User: How can a nanobody grip a site that mixes nonpolar and aromatic side chains with loops offering charges and backbone hydrogen bonds? The target is a bacterial ester cyclase.

Target sequence: MTLKTIATRWIEEIWRPGDLATFFELHAAQFADRSPSDRPADREAYRQSILDLYAAFPDFFTVIDDLVCDEAAGKAAIRWTATGTHQGAFMGIEPTGRVITFHGIEIIRVVEDRIVERWGEWDGLVIYAQLTSSDALR

Starting nanobody: EVQLVESGGRLVRTGGSLRLSCAASGSTSSVFLYGWFRQAPGKEREVVALIDRRSGSTWHADFVKGRFTISRDNAKNTVYLQMNSLKPEDTAVYYCAAILFFGGKRYWGQGTQVTVSS

Predicted structure:
Amino acid sequence: MTLKTIATRWIEEIWRPGDLATFFELHAAQFADRSPSDRPADREAYRQSILDLYAAFPDFFTVIDDLVCDEAAGKAAIRWTATGTHQGAFMGIEPTGRVITFHGIEIIRVVEDRIVERWGEWDGLVIYAQLTSSDALR
Amino acid sequence: EVQLVESGGRLVRTGGSLRLSCAASGSTSSVFLYGWFRQAPGKEREVVALIDRRSGSTWHADFVKGRFTISRDNAKNTVYLQMNSLKPEDTAVYYCAAILFFGGKRYWGQGTQVTVSS
Repeated sequence: MTLKTIATRWIEEIWRPGDLATFFELHAAQFADRSPSDRPADREAYRQSILDLYAAFPDFFTVIDDLVCDEAAGKAAIRWTATGTHQGAFMGIEPTGRVITFHGIEIIRVVEDRIVERWGEWDGLVIYAQLTSSDALR
Repeated sequence: EVQLVESGGRLVRTGGSLRLSCAASGSTSSVFLYGWFRQAPGKEREVVALIDRRSGSTWHADFVKGRFTISRDNAKNTVYLQMNSLKPEDTAVYYCAAILFFGGKRYWGQGTQVTVSS
């Protein structure tokens, strides 16, 4: 598989509604999430964080805005947009029913057709503010 | 667990200035955002300002833009709210908050009273 194919499968099969059936196929056993976070970096902690996101936004749906591949490094950079309806607790905020638009960038490193590392950043400050402050607009 | 202690609330005149402080302790490296919230009598608690602990990026509610400034000093584990051009409608109990991304938890201080007299 190409880097482009693996990155596309990652977005379409993991970051869209479903049962995460291909999670263990796509992520190496030694997978590490290198994103700035206090949660454990291992594959199971990452899988649980995805389940937690879907508990908060069951319809979380991601599209690829831009994809840049470095074949020599085995890395793909993905600029993405996602939407979700706030239907479960998220960062201590009870469900608001609001539709939220997320933006972010991921970098994945692939070895032997498996994702071994991930770095991700997203607009969390802005999203948290929208969920807590926009009550004044209703 | 994160513990938060606010200080600096007092009586000030309309147009005056005040600086609130929030001392954080415990698992502060786990904090994603710090924030200041306020609750006036009979009102819902509302967000005033937020700061990303790591990057220092800030957000301020429209009703305080240009008047209030959130900041932090990670070496001292302290969050500040500089409040300028105070109005009677700013009268509230001000709460410091620590928001964790993982685990979906939010920690609160006990609050500090700010009273703005006409």

Model: It must cover the nonpolar surface while leaving polar groups with partners. Initially, binder Leu33, Leu50 and Trp59 lie against the target helix bearing Leu125, Tyr128 and Ala129, while the CDR3 loop reaches target Met91, Trp122 and Arg39. Numbering is sequential along each chain, without an antibody scheme. All structures and changes in binding here are computed, and none is measured.

User: What happens with methionine in place of binder Leu33 and serine in place of Gly104?

Model: The mutant is a far poorer predicted binder. In the parent, the best design so far, Leu33 of CDR1 contacts target Leu125 and Tyr128, and Gly104 of CDR3 shares a backbone hydrogen bond with target Gly92. The mutant cannot be placed reliably, and neither edit can be blamed alone.

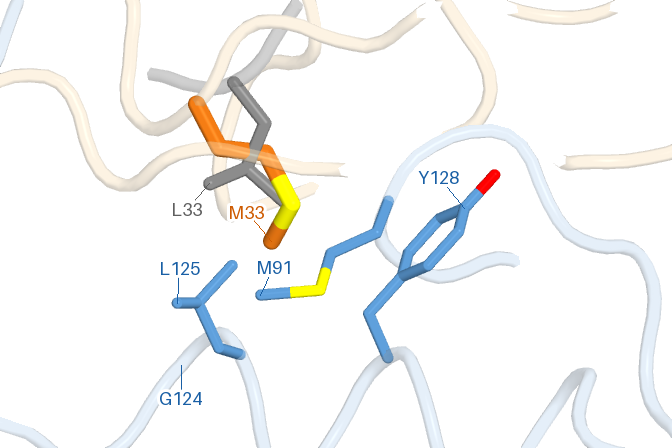
Methionine in place of Leu33, with the old side chain gray, the new one orange, and target Met91, Leu125 and Tyr128 blue. Dashes in these pictures mark polar contacts in a single prediction; the description keeps to bonds found in a majority of the models.

User: And lysine in place of binder Arg54?

Model: This comes out ahead in the prediction and becomes the parent. Arg54, in CDR2, rests against target Pro36, whereas lysine keeps the charge but finds no lasting partner. Elsewhere, binder Phe101 and Phe102 gain contact with target Ser37, the Gly103 backbone bonds to target Asp38, and Gly104 loses its bond to Gly92. The benefit may therefore be indirect, through a resettled CDR3.

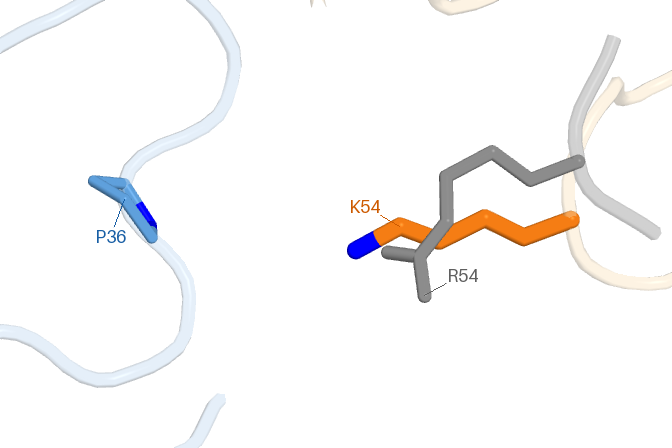
Lysine in place of Arg54, with target Pro36.

User: What about asparagine in place of binder Leu50?

Model: The calculation strongly disfavors it. Leu50, in CDR2, covers target Tyr128 and Ala129, and the mutant has no dependable binding arrangement. Burying an amide against this patch probably sacrifices hydrogen bonds to water without replacing them.

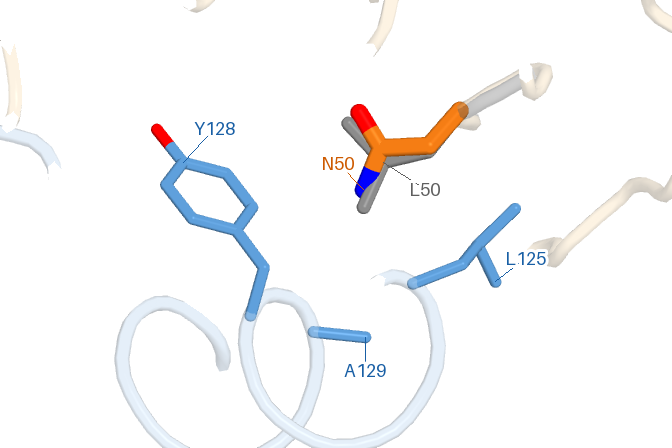
Asparagine in place of Leu50, laid onto the parent's pose, with target Leu125, Tyr128 and Ala129.

User: How does leucine fare in place of binder Ile99?

Model: It comes out far behind in the prediction. Ile99, in CDR3, leans on target Tyr128, while the leucine's placement is uncertain. Both side chains are nonpolar and equal in size, which suggests that the position of the branch matters.

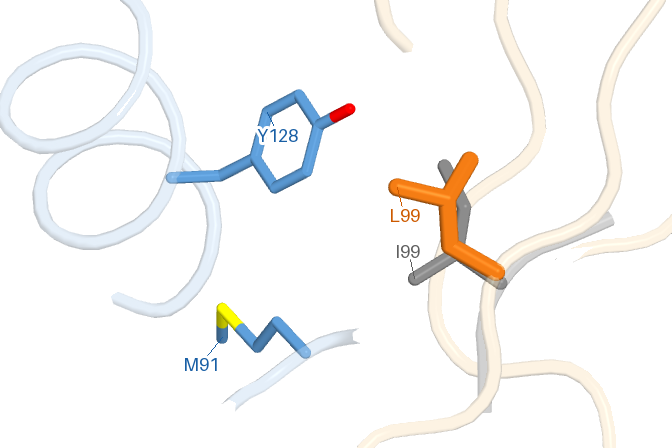
Leucine in place of Ile99, with target Met91 and Tyr128.

User: And phenylalanine in place of that same Ile99?

Model: The predicted effect is strongly negative. No trustworthy complex shows what replaces the contact with target Tyr128. Taken with leucine, this suggests a need for isoleucine's particular shape, either against the target or to support CDR3.

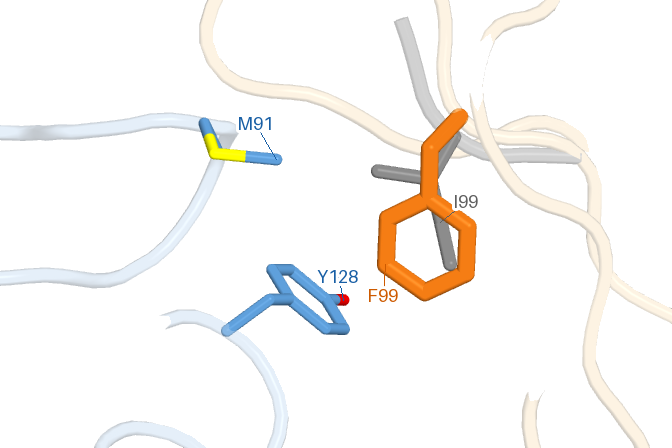
Phenylalanine in place of Ile99, laid onto the parent's pose, with target Met91 and Tyr128.

User: What does tyrosine do in place of binder Asp52?

Model: It gives a much poorer predicted binder. Asp52, in CDR2, only grazes target Leu125, and the mutant has no clear position on the target. So slight a contact does not explain the loss, though a large ring might crowd the interface or disturb the loop.

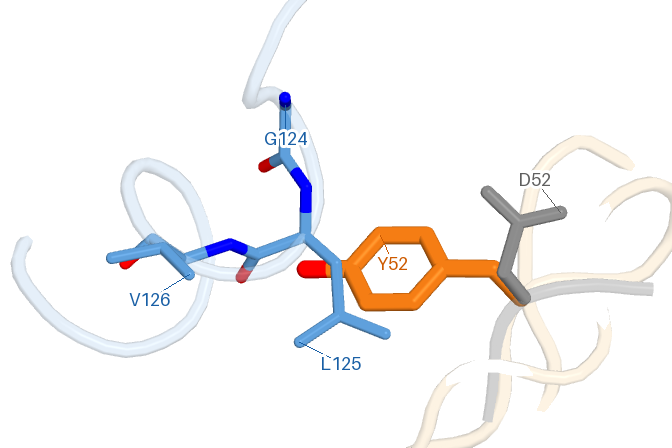
Tyrosine in place of Asp52, laid onto the parent's pose, with target Gly124, Leu125 and Val126.

User: Suppose the binder has arginine in place of Lys54 and alanine in place of Arg106?

Model: The pair is heavily disfavored by the calculation. Lys54 has no stable target contact, but Arg106 of CDR3 hydrogen-bonds to target Tyr128, which alanine's side chain cannot do. The mutant lacks a defined pose, although the starting design has one with Arg54, so losing Arg106 is probably the larger problem.

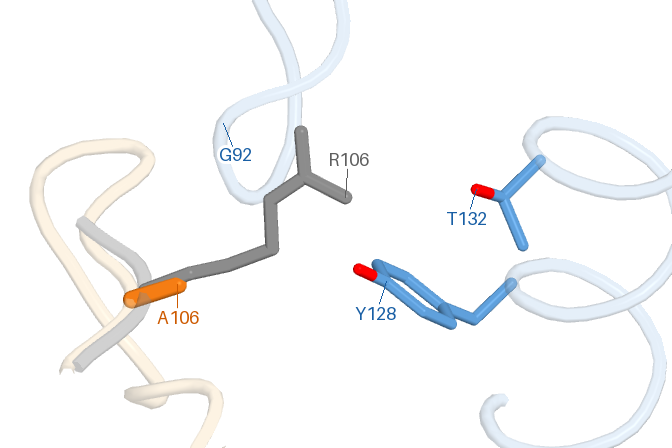
Alanine in place of Arg106, laid onto the parent's pose, with target Gly92, Tyr128 and Thr132.

User: What about serine in place of binder Leu33?

Model: The prediction puts it far behind the parent. Leucine spans target Leu125 and Tyr128, and with serine the docking becomes uncertain. A short, polar side chain probably leaves this helix face poorly covered.

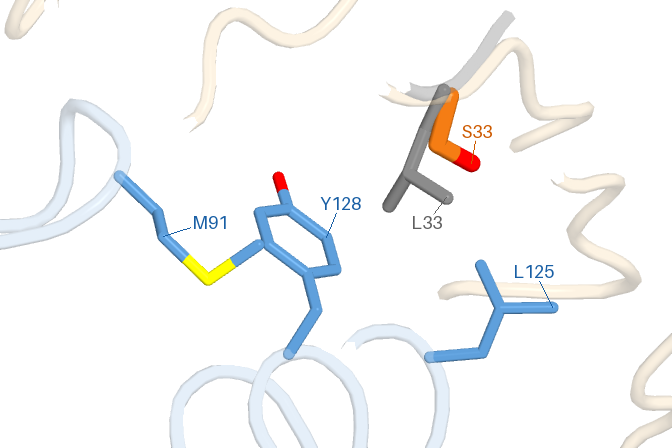
Serine in place of Leu33, with target Met91, Leu125 and Tyr128.

User: And aspartate in place of binder Phe32?

Model: This has a large negative predicted effect. The CDR1 ring nestles against target Met91, Trp122 and Gly124, whereas aspartate's contacts cannot be assigned. The likely costs are lost nonpolar contact and a charge placed in greasy surroundings.

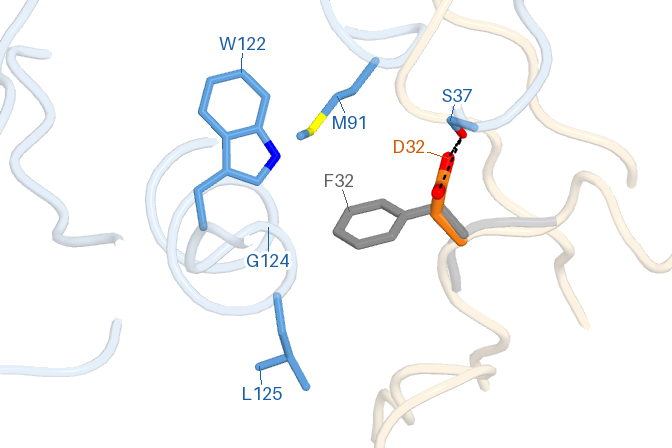
Aspartate in place of Phe32, with target Met91, Trp122 and Gly124.

User: How does threonine fare in place of binder Phe101?

Model: That mutant is a far poorer predicted binder. Phe101, in CDR3, touches target Ser37, Phe90, Met91 and Trp122, and no convincing complex emerges with threonine. Its hydroxyl may be ill suited to this mostly nonpolar spot.

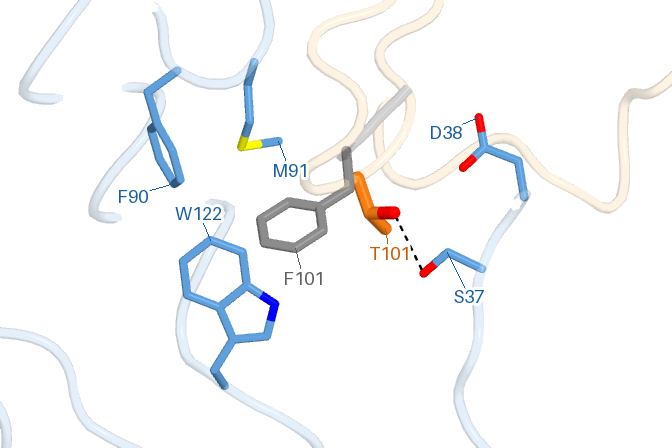
Threonine in place of Phe101, with target Ser37, Phe90, Met91 and Trp122.

User: What happens with glutamate in place of binder Gly104?

Model: It comes out far behind in the prediction. Glycine and glutamate both merely brush target Gly92, so the contacts do not explain it. The long side chain may bring in a charge without finding a partner.

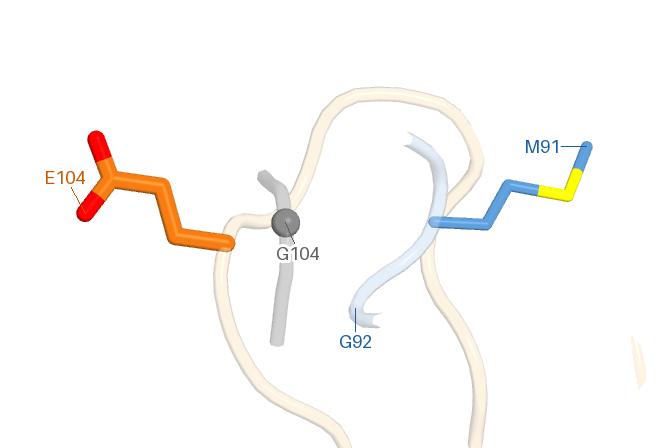
Glutamate in place of Gly104, with target Met91 and Gly92.

User: What about arginine in place of binder Ser57, together with alanine in place of Gly103?

Model: The calculation favors this mutant, and both edits pass into the parent. Ser57, in CDR2, hardly reaches target Leu125, while arginine lies against it and forms a salt bridge with target Asp123. Ala103, in CDR3, keeps glycine's backbone bond to target Asp38.

Binder Leu50 also gains contact with target Leu125, and binder Phe102 with target Trp122, while Phe101 trades its Ser37 contact for a backbone bond to Asp38. Arginine's reach is a plausible explanation, but the two edits cannot be separated.

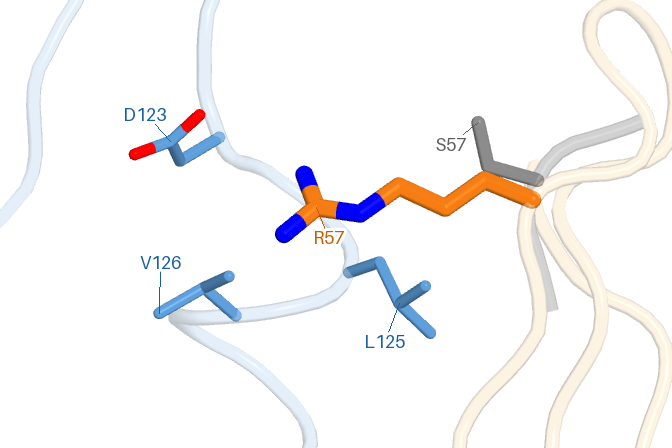
Arginine in place of Ser57, with target Asp123, Leu125 and Val126.

User: And aspartate in place of binder Gly104?

Model: The predicted effect is about neutral, so the parent keeps glycine. Where glycine skims target Met91 and Gly92, aspartate contacts Ala89 and Phe90 and hydrogen-bonds to the backbone of Phe90, Met91 and Gly92. Binder Ile99, Phe102 and Arg106 also gain contacts. The new bonds may just repay the cost of removing water from the charge, which the longer glutamate apparently cannot do.

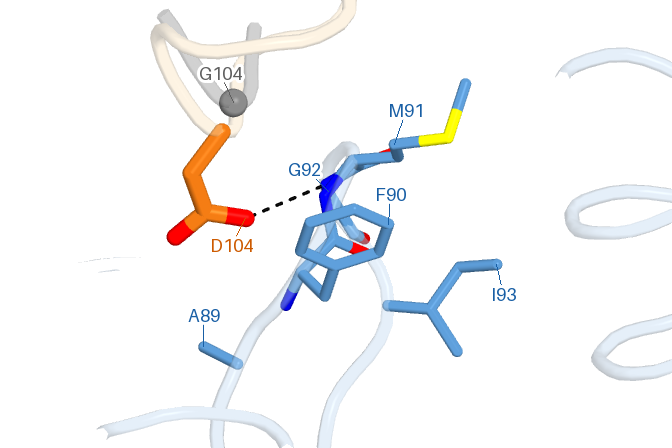
Aspartate in place of Gly104, with target Ala89, Phe90, Met91 and Gly92.

User: What does valine do in place of binder Phe101?

Model: It makes a better predicted binder, which becomes the parent. The ring contacts target Phe90, Met91, Trp122 and Ile127, while valine touches Ser37 and Trp122 and retains the backbone bond to Asp38. Binder Phe102 exchanges target Trp122 for Asp38, and binder Arg106 gains a hydrogen bond to target Thr132.

A compact side chain may let CDR3 sit more comfortably. Threonine has nearly the same shape, so polarity is its likelier drawback, although the two mutants have different parents.

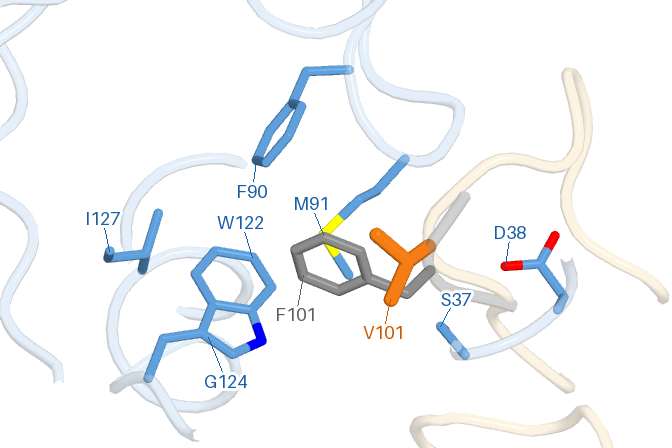
Valine in place of Phe101, with target Ser37, Asp38, Met91 and Trp122.

User: Suppose the binder has aspartate in place of Phe32 and arginine in place of Val101?

Model: The calculation strongly disfavors the pair. Both parent residues touch target Trp122, with Phe32 also against Met91 and Gly124, and the mutant has no reliable placement. Aspartate alone is already very costly in an earlier parent, so arginine's share is unknown.

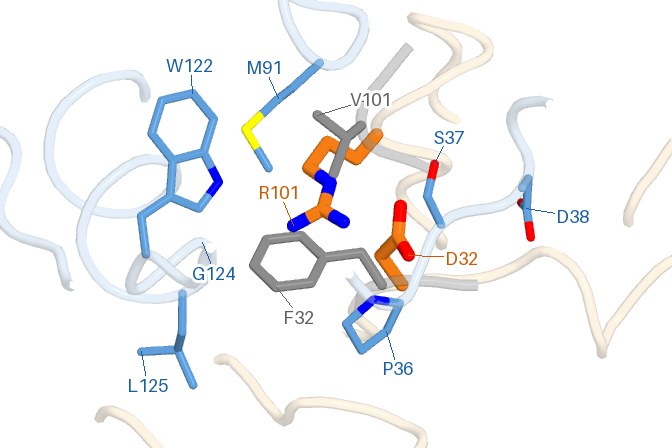
Arginine in place of Val101 and aspartate in place of Phe32, with target Ser37, Asp38, Met91 and Trp122.

User: And methionine in place of binder Arg57?

Model: It comes out about level in the prediction, and arginine stays. Both lie along target Leu125, and in this parent arginine no longer shows the Asp123 salt bridge. A long chain covering the leucine may matter more here than charge.

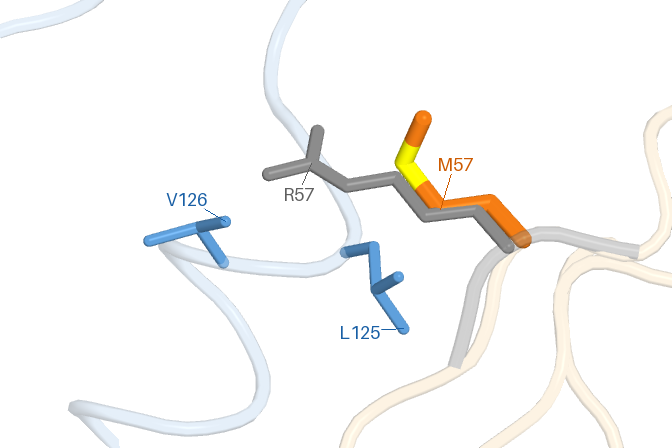
Methionine in place of Arg57, with target Leu125 and Val126.

User: Which design is best overall?

Model: It has lysine in place of Arg54, arginine in place of Ser57, valine in place of Phe101 and alanine in place of Gly103. It is a far better predicted binder than the start, with a confidently modelled interface.

Final nanobody: EVQLVESGGRLVRTGGSLRLSCAASGSTSSVFLYGWFRQAPGKEREVVALIDRKSGRTWHADFVKGRFTISRDNAKNTVYLQMNSLKPEDTAVYYCAAILVFAGKRYWGQGTQVTVSS

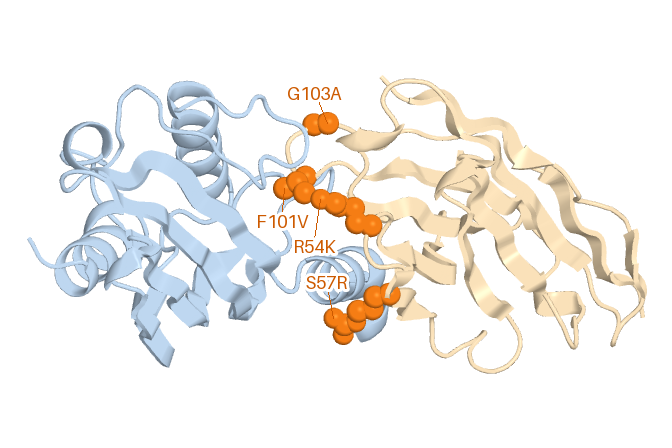
The final complex, with the target pale blue, the binder pale orange and side chains that differ from the start as orange spheres.

User: What does this target want from a binder?

Model: The predictions favor a closely fitted nonpolar core. Binder Phe32 covers target Met91 and Trp122, binder Leu33, Leu50 and Trp59 cover the helix around target Leu125, and binder Ile99 fits against target Met91 and Tyr128. Binder position 101 suits a compact nonpolar residue, and position 57 accepts a long one, charged or neutral.

Around that core, they favor hydrogen bonds from the backbone of binder residues 101 to 103 to target Asp38, and from binder Arg106 to target Tyr128 and Thr132, along with lysine over arginine at binder position 54.

In the binder, they disfavor small polar or charged residues at 32, 33, 50 and 101, leucine or phenylalanine at 99, tyrosine at 52 and glutamate at 104. Extra contacts at the rim do not by themselves make a better predicted binder.